# Reading a minibinder's interface with a Flammeovirga redoxin

The target is a redoxin domain-containing protein from Flammeovirga, possibly just one domain of it.

Target sequence: MLQNIELLTSKGEVFRFKEVIHQKLQITFLASCEAKLDVEHLKRLKLAYNTILEKHFYPIVIINCNDTLLQKNIKKLKLPFLVLSDPSARIAKRFNCFLKPIGIIQRSTIWFEENEKQIKKINYMSDVNQHITYLLQL

The starting design is a helical minibinder of 80 residues: MSEENKERAKKIKELFEKVAEYAEENEGKFKEEILELLSLVKDILQGVFSNLKDPKQKEEFRKLLKEAIKKKKELKKKLQ

Co-folded model of the target and the binder:
Amino acid sequence: MLQNIELLTSKGEVFRFKEVIHQKLQITFLASCEAKLDVEHLKRLKLAYNTILEKHFYPIVIINCNDTLLQKNIKKLKLPFLVLSDPSARIAKRFNCFLKPIGIIQRSTIWFEENEKQIKKINYMSDVNQHITYLLQL
Amino acid sequence: MSEENKERAKKIKELFEKVAEYAEENEGKFKEEILELLSLVKDILQGVFSNLKDPKQKEEFRKLLKEAIKKKKELKKKLQ
């Protein structure tokens, strides 16, 4: 599902998922780059970065905003992981992390084994801590 | 800049309206999920408001925020 997908990074560069498809992935879907809980989520992922790597996951964040707005709002956070722009929520829709009647992202985290084998999906809309700490149960 | 923020405010207001329509169409089903969606949309709106630097834009967003809060209270009351 991810192999042929390309998204823009927060720097406006093209990222191709085929570059990481053979790794274990932690993909986080956020609704905005400005909402308090989404910004807190990013900061918490930064603090948890070494733990994610110790569990051998490659962390990726996909946000429902264009690359220009993404760059403007997240540059100051100095995030050590990949942050991608998905303004049409194309990827979130493919993984059922999008509420079509309303047109909004469900805040979600999906863990994959190598080669896109989905391990677990969680969607806590208001509980950032659960997204961060669930990894410890894997 | 200013036009981008106006479009974003309009989109956020439309999201509140769509959540309200969804709640009415489902007659109280998915009560907890709907309340979480209202919180998400409010959180997005407050985030945009907090990042505005121009006082005129902040005032325009404050009016939209007041409308959104009123709609949220009305819908929350209906869901109780």

The site is built largely from target loops. L99, P101, I102 and I104 offer a nonpolar surface, as do A31 and M125, while E34 and R107 supply charges and helical residues such as L69 complete the site.

Structures and outcomes alike come from computer prediction, with nothing measured in a lab. Each round makes substitutions in the best binder so far, called the reference, and is judged against it.

## Round 1: L15N

True or false: L15N costs the binder some binding? True, binding is predicted to fall. In helix 1, the binder's L15 rests against target I102, G103 and I104. Polar asparagine probably suits this greasy loop poorly, though the variant cannot be placed reliably.

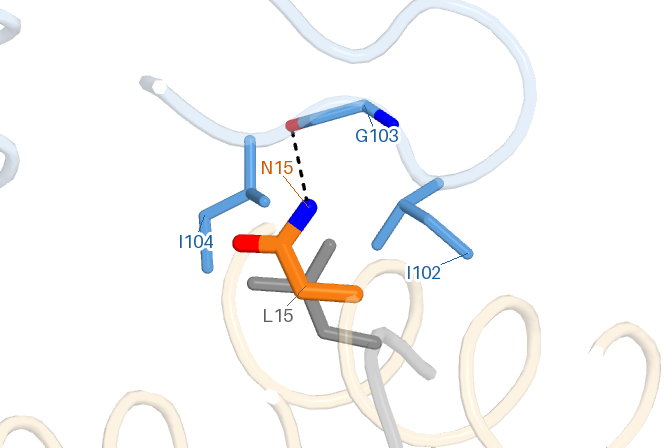
L15N, with the old side chain gray, the new one orange, and target I102, G103 and I104 blue. Only one of the repeated predictions is pictured each time, with dashes for its possible hydrogen bonds; the discussion ignores those that don't recur across predictions.

## Round 2: K18M

Is K18M enhancing, neutral or detrimental for predicted affinity? Strongly detrimental. The binder's K18, in helix 1, lies against target I102. Methionine keeps a long chain but drops the charge, which may matter, although no dependable pose emerges to show why.

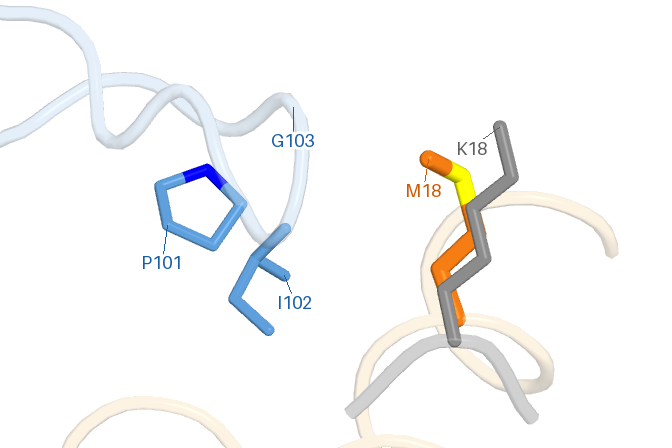
K18M beside target P101, I102 and G103.

## Round 3: I44P

Is I44P likely to strengthen binding? No, it is predicted to weaken it greatly. The binder's I44 meets target S32 and A35, whereas the variant has no clear placement. Proline lacks a backbone amide hydrogen and probably disrupts helix 2.

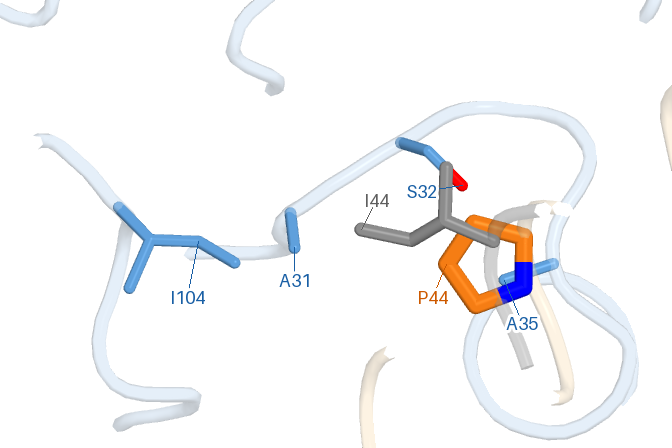
I44P overlaid on the reference pose, with target A31, S32, A35 and I104.

## Round 4: L15N/V19L

Would you judge that L15N/V19L makes a better or a worse binder? A far worse one, by prediction. Both original helix 1 residues touch target I102, and the new contacts are uncertain. The drop exceeds that of L15N alone, suggesting that V19L adds harm here.

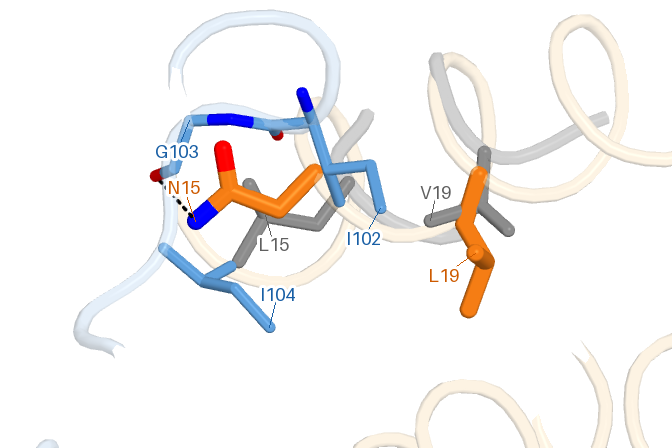
L15N/V19L beside target I102, G103 and I104.

## Round 5: L37V/F49R

Does L37V/F49R weaken the interaction? No, the modelled interaction tightens, and both helix 2 substitutions enter the reference.

The binder's L37 touches target L99 and I102, while the shorter valine touches I102 and I104. Position 49 makes no lasting contact before or after. Valine may fit the loop better, or arginine may suit solvent better, but neither can be credited alone.

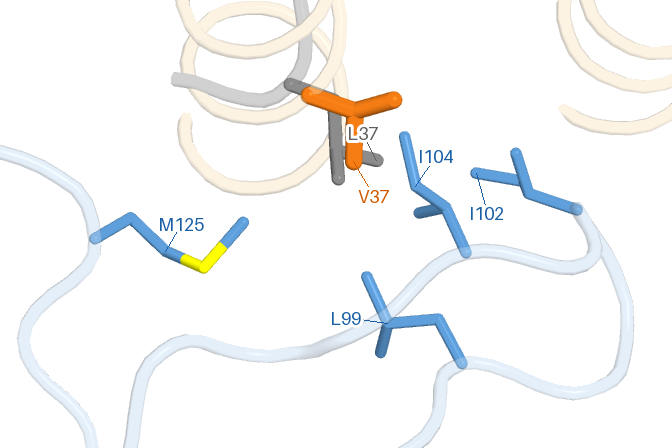
L37V among target L99, I102, I104 and M125.

## Round 6: L40I

How would you characterise the outcome of L40I? Predicted binding is impaired. From helix 2, the binder's L40 reaches target A31, I104 and M125. Isoleucine keeps I104 and meets target R107 but loses A31 and M125, so shape seems to matter even at equal size.

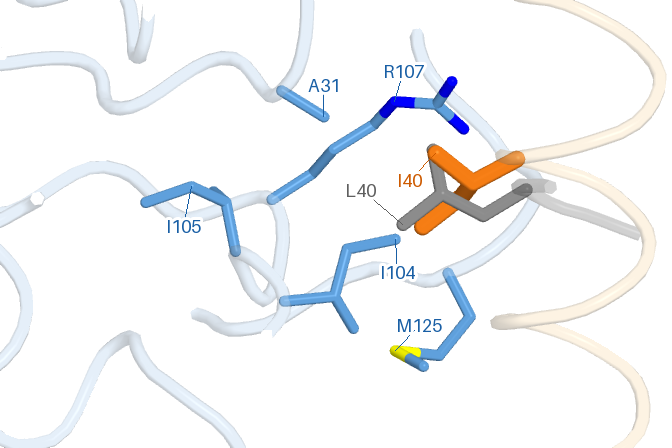
L40I among target A31, I104, R107 and M125.

## Round 7: V48R

True or false: V48R sacrifices binding? True, and the predicted loss is large. The binder's V48, in helix 2, only grazes target E34. Arginine might seem a natural partner for that acid, yet no trustworthy pose results. Perhaps a long, charged chain fits badly here.

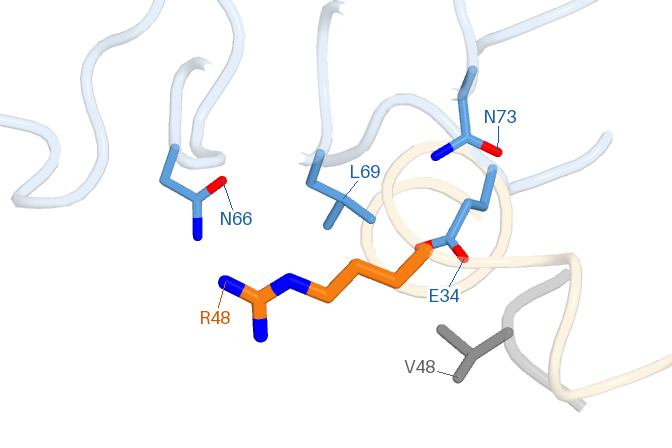
V48R overlaid on the reference pose, with target E34, N66, L69 and N73.

## Round 8: Q57D

Would you class Q57D as enhancing, neutral or detrimental? Enhancing for predicted affinity, so it joins the reference. Neither side chain at this helix 3 position holds on to the target. The binder's R8 regains a contact with target L69 that lapses in round 5, but the contacts do not explain how.

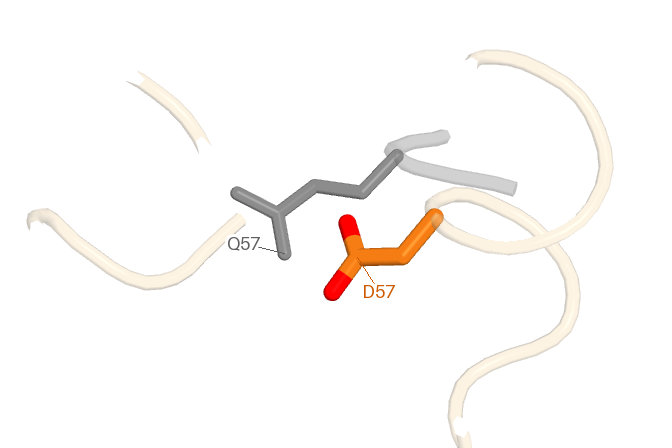
Q57D, with no target residue near enough to draw.

## Round 9: K18Y/V19I

Should we expect K18Y/V19I to strengthen binding? No, computed binding weakens sharply. The binder's K18 and V19 both lean on target I102. Bulkier replacements may crowd it, but the variant's placement is uncertain and the two effects cannot be separated.

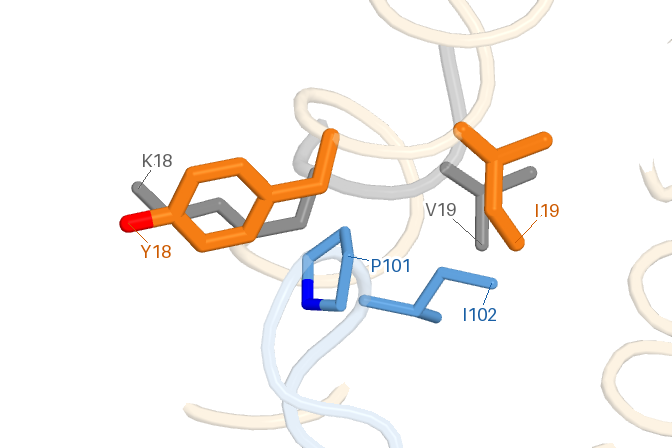
K18Y/V19I beside target P101 and I102.

## Round 10: E4R

Does E4R make a better or a worse binder? A worse one, in the prediction. The binder's E4, in helix 1, hydrogen-bonds to target N66 and touches L69. Arginine gives up both and merely brushes target T68, plausibly because it cannot accept a hydrogen bond as glutamate does.

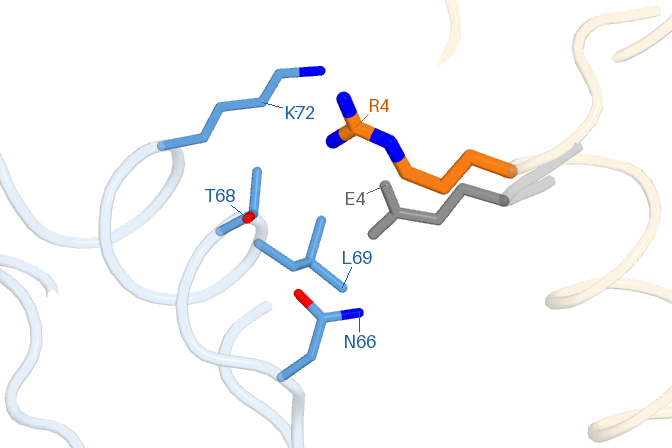
E4R near target N66, T68, L69 and K72.

## Round 11: R8Q

Does R8Q weaken the interaction? Yes, the predicted weakening is large. From helix 1, the binder's R8 forms a salt bridge with target E34 and lies against L69. Glutamine retains only a hydrogen bond to E34, apparently a poor replacement for arginine's charge and reach.

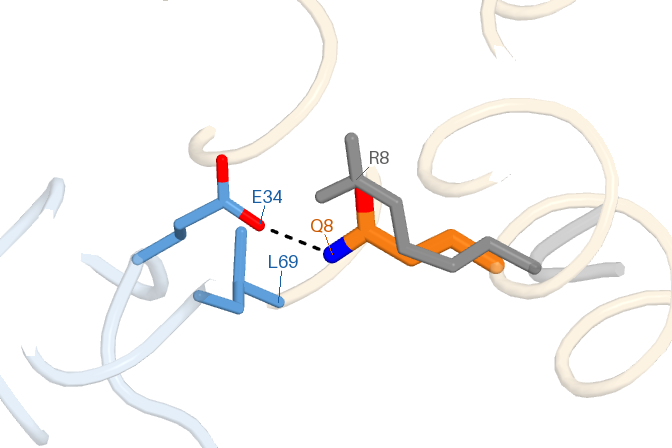
R8Q beside target E34 and L69.

## Round 12: L15F/E36A

How would you describe binding after L15F/E36A? Severely impaired, as modelled. The binder's L15 touches target I102 and I104, whereas phenylalanine meets only G103. In helix 2, alanine preserves position 36's contact with target M125. An ill-fitting ring is a plausible cause, but neither substitution is tested alone.

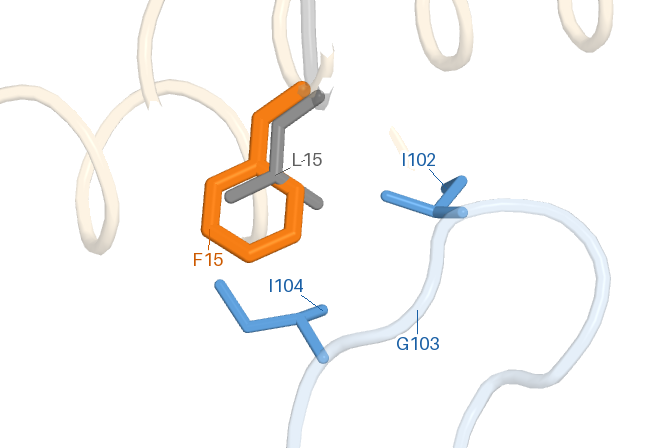
L15F beside target I102, G103 and I104.

## Round 13: V48I

True or false: V48I gives up some binding? False; predicted binding improves, and I48 enters the reference. Like valine, it only skims target E34, so the contacts leave the gain unexplained. Taken with V48R, this suggests a preference for a branched, nonpolar side chain.

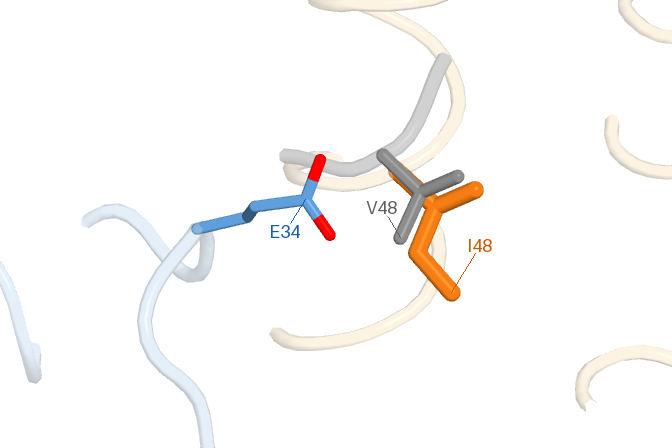
V48I near target E34.

## Round 14: V37E

Is the effect of V37E enhancing, neutral or detrimental? Highly detrimental to computed affinity. The binder's V37 sits against target I102 and I104. Glutamate trades I104 for L99 and hydrogen-bonds to the I102 backbone, while binder D43 loses its bond to the target's K36 backbone. The new bond probably cannot repay placing a charge among nonpolar groups.

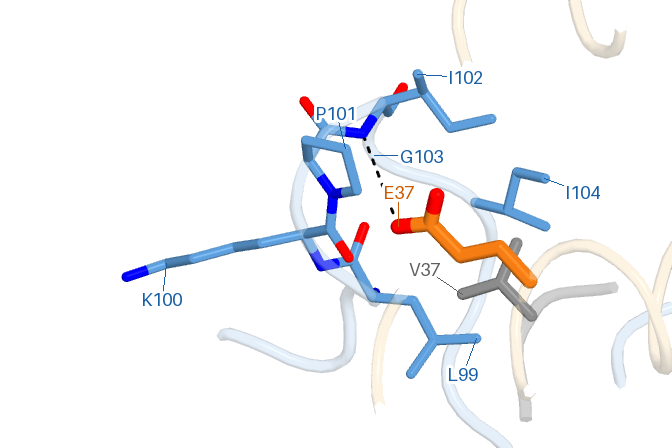
V37E beside target L99, I102 and I104.

## Round 15: V19L/E33F

Is V19L/E33F likely to tighten binding? No, it is predicted to loosen it. Binder position 19 still meets target I102, and phenylalanine in helix 2 adds I102 to position 33's contact with target L99. However, binder L40 loses target M125. Added bulk may shift the fit, though either substitution could be responsible.

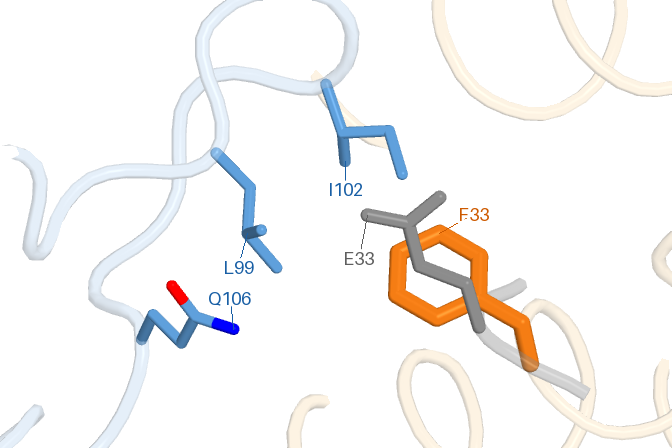
E33F near target L99, I102 and Q106.

## Round 16: R8Y

Would you call the R8Y variant a better or a worse binder? It is predicted to be far worse. Tyrosine keeps neither the salt bridge to target E34 nor the contact with L69. As with glutamine, losing a long, positive side chain seems costly.

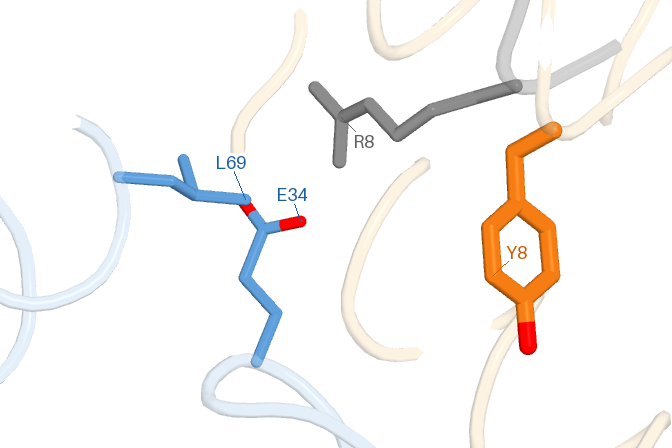
R8Y beside target E34 and L69.

## Round 17: K63Q

Does K63Q loosen the interaction? No, the modelled interaction is essentially unaffected, and the reference keeps K63. Neither side chain at this helix 3 position steadily engages the target, which probably explains the tolerance.

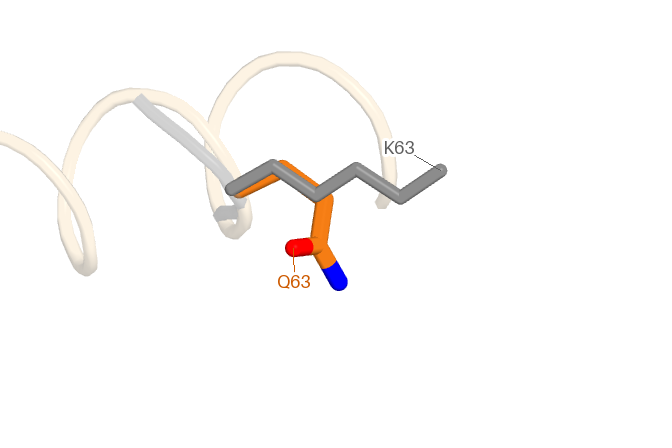
K63Q, with no target residue close enough to show.

## Round 18: E36Q/L40S

How would you characterise binding with E36Q/L40S? Impaired, according to the prediction. Binder Q36 still touches target M125. Serine hydrogen-bonds to target R107 but abandons leucine's contacts with A31, I104 and M125. That lost packing echoes L40I, although E36Q may contribute.

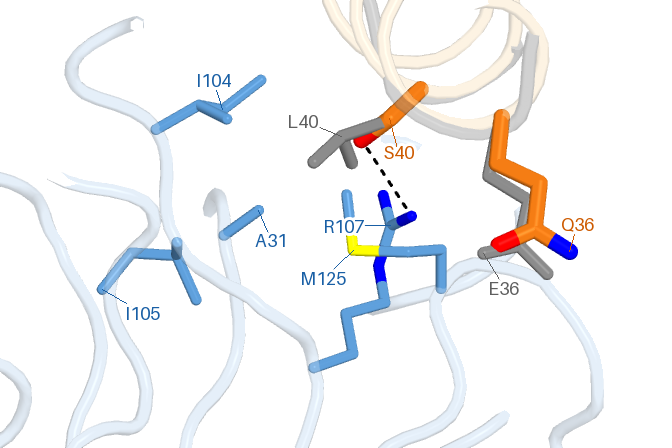
E36Q/L40S among target A31, I104, R107 and M125.

## Round 19: Y22K

True or false: Y22K costs binding? True, predicted binding drops. In helix 1, the binder's Y22 covers target P101 and I102. Lysine keeps only P101, and binder V19 also loses I102, suggesting that a broad ring suits this loop better than a flexible chain.

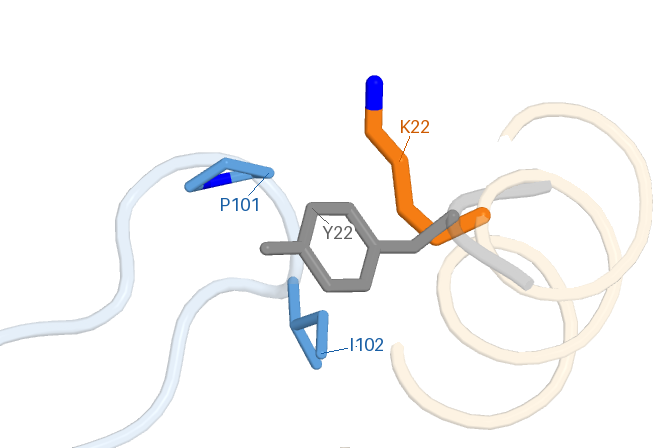
Y22K beside target P101 and I102.

## The resulting design: L37V/V48I/F49R/Q57D

The best design overall, predicted to bind far better than the start, is: MSEENKERAKKIKELFEKVAEYAEENEGKFKEEILEVLSLVKDILQGIRSNLKDPKDKEEFRKLLKEAIKKKKELKKKLQ

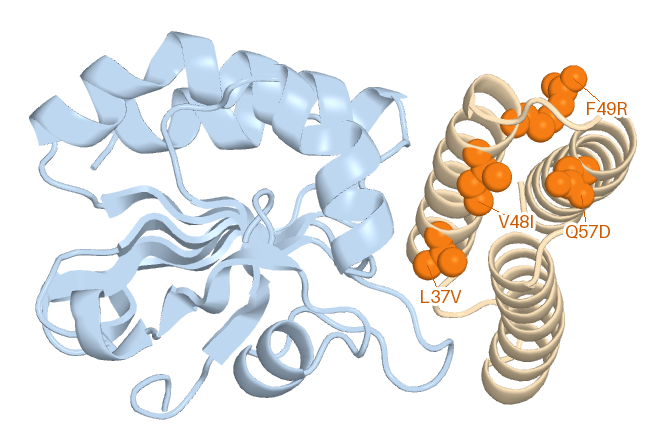
The final complex, with the target pale blue, the binder pale orange, and L37V/V48I/F49R/Q57D as orange spheres.

## What does this target want from a binder?

The predictions favor close nonpolar packing around target I102 and I104. The binder supplies it through L15, V19 and V37, the chain of K18 and the ring of Y22, while L40 spans target A31, I104 and M125. They also favor arginine at binder position 8, paired with target E34, and glutamate over arginine at position 4.

Binder D43 bonds to target R107 and the K36 and L37 backbone, and binder N51 to target E34, though no round tests either. Gains can also arise with little or no direct contact, as binder I48 and D57 show.

The predictions argue against removing the charge at binder position 8, adding charge at 37 or 48, putting proline at 44, or replacing the side chains at 15, 18, 22 and 40 without preserving their shape and chemistry.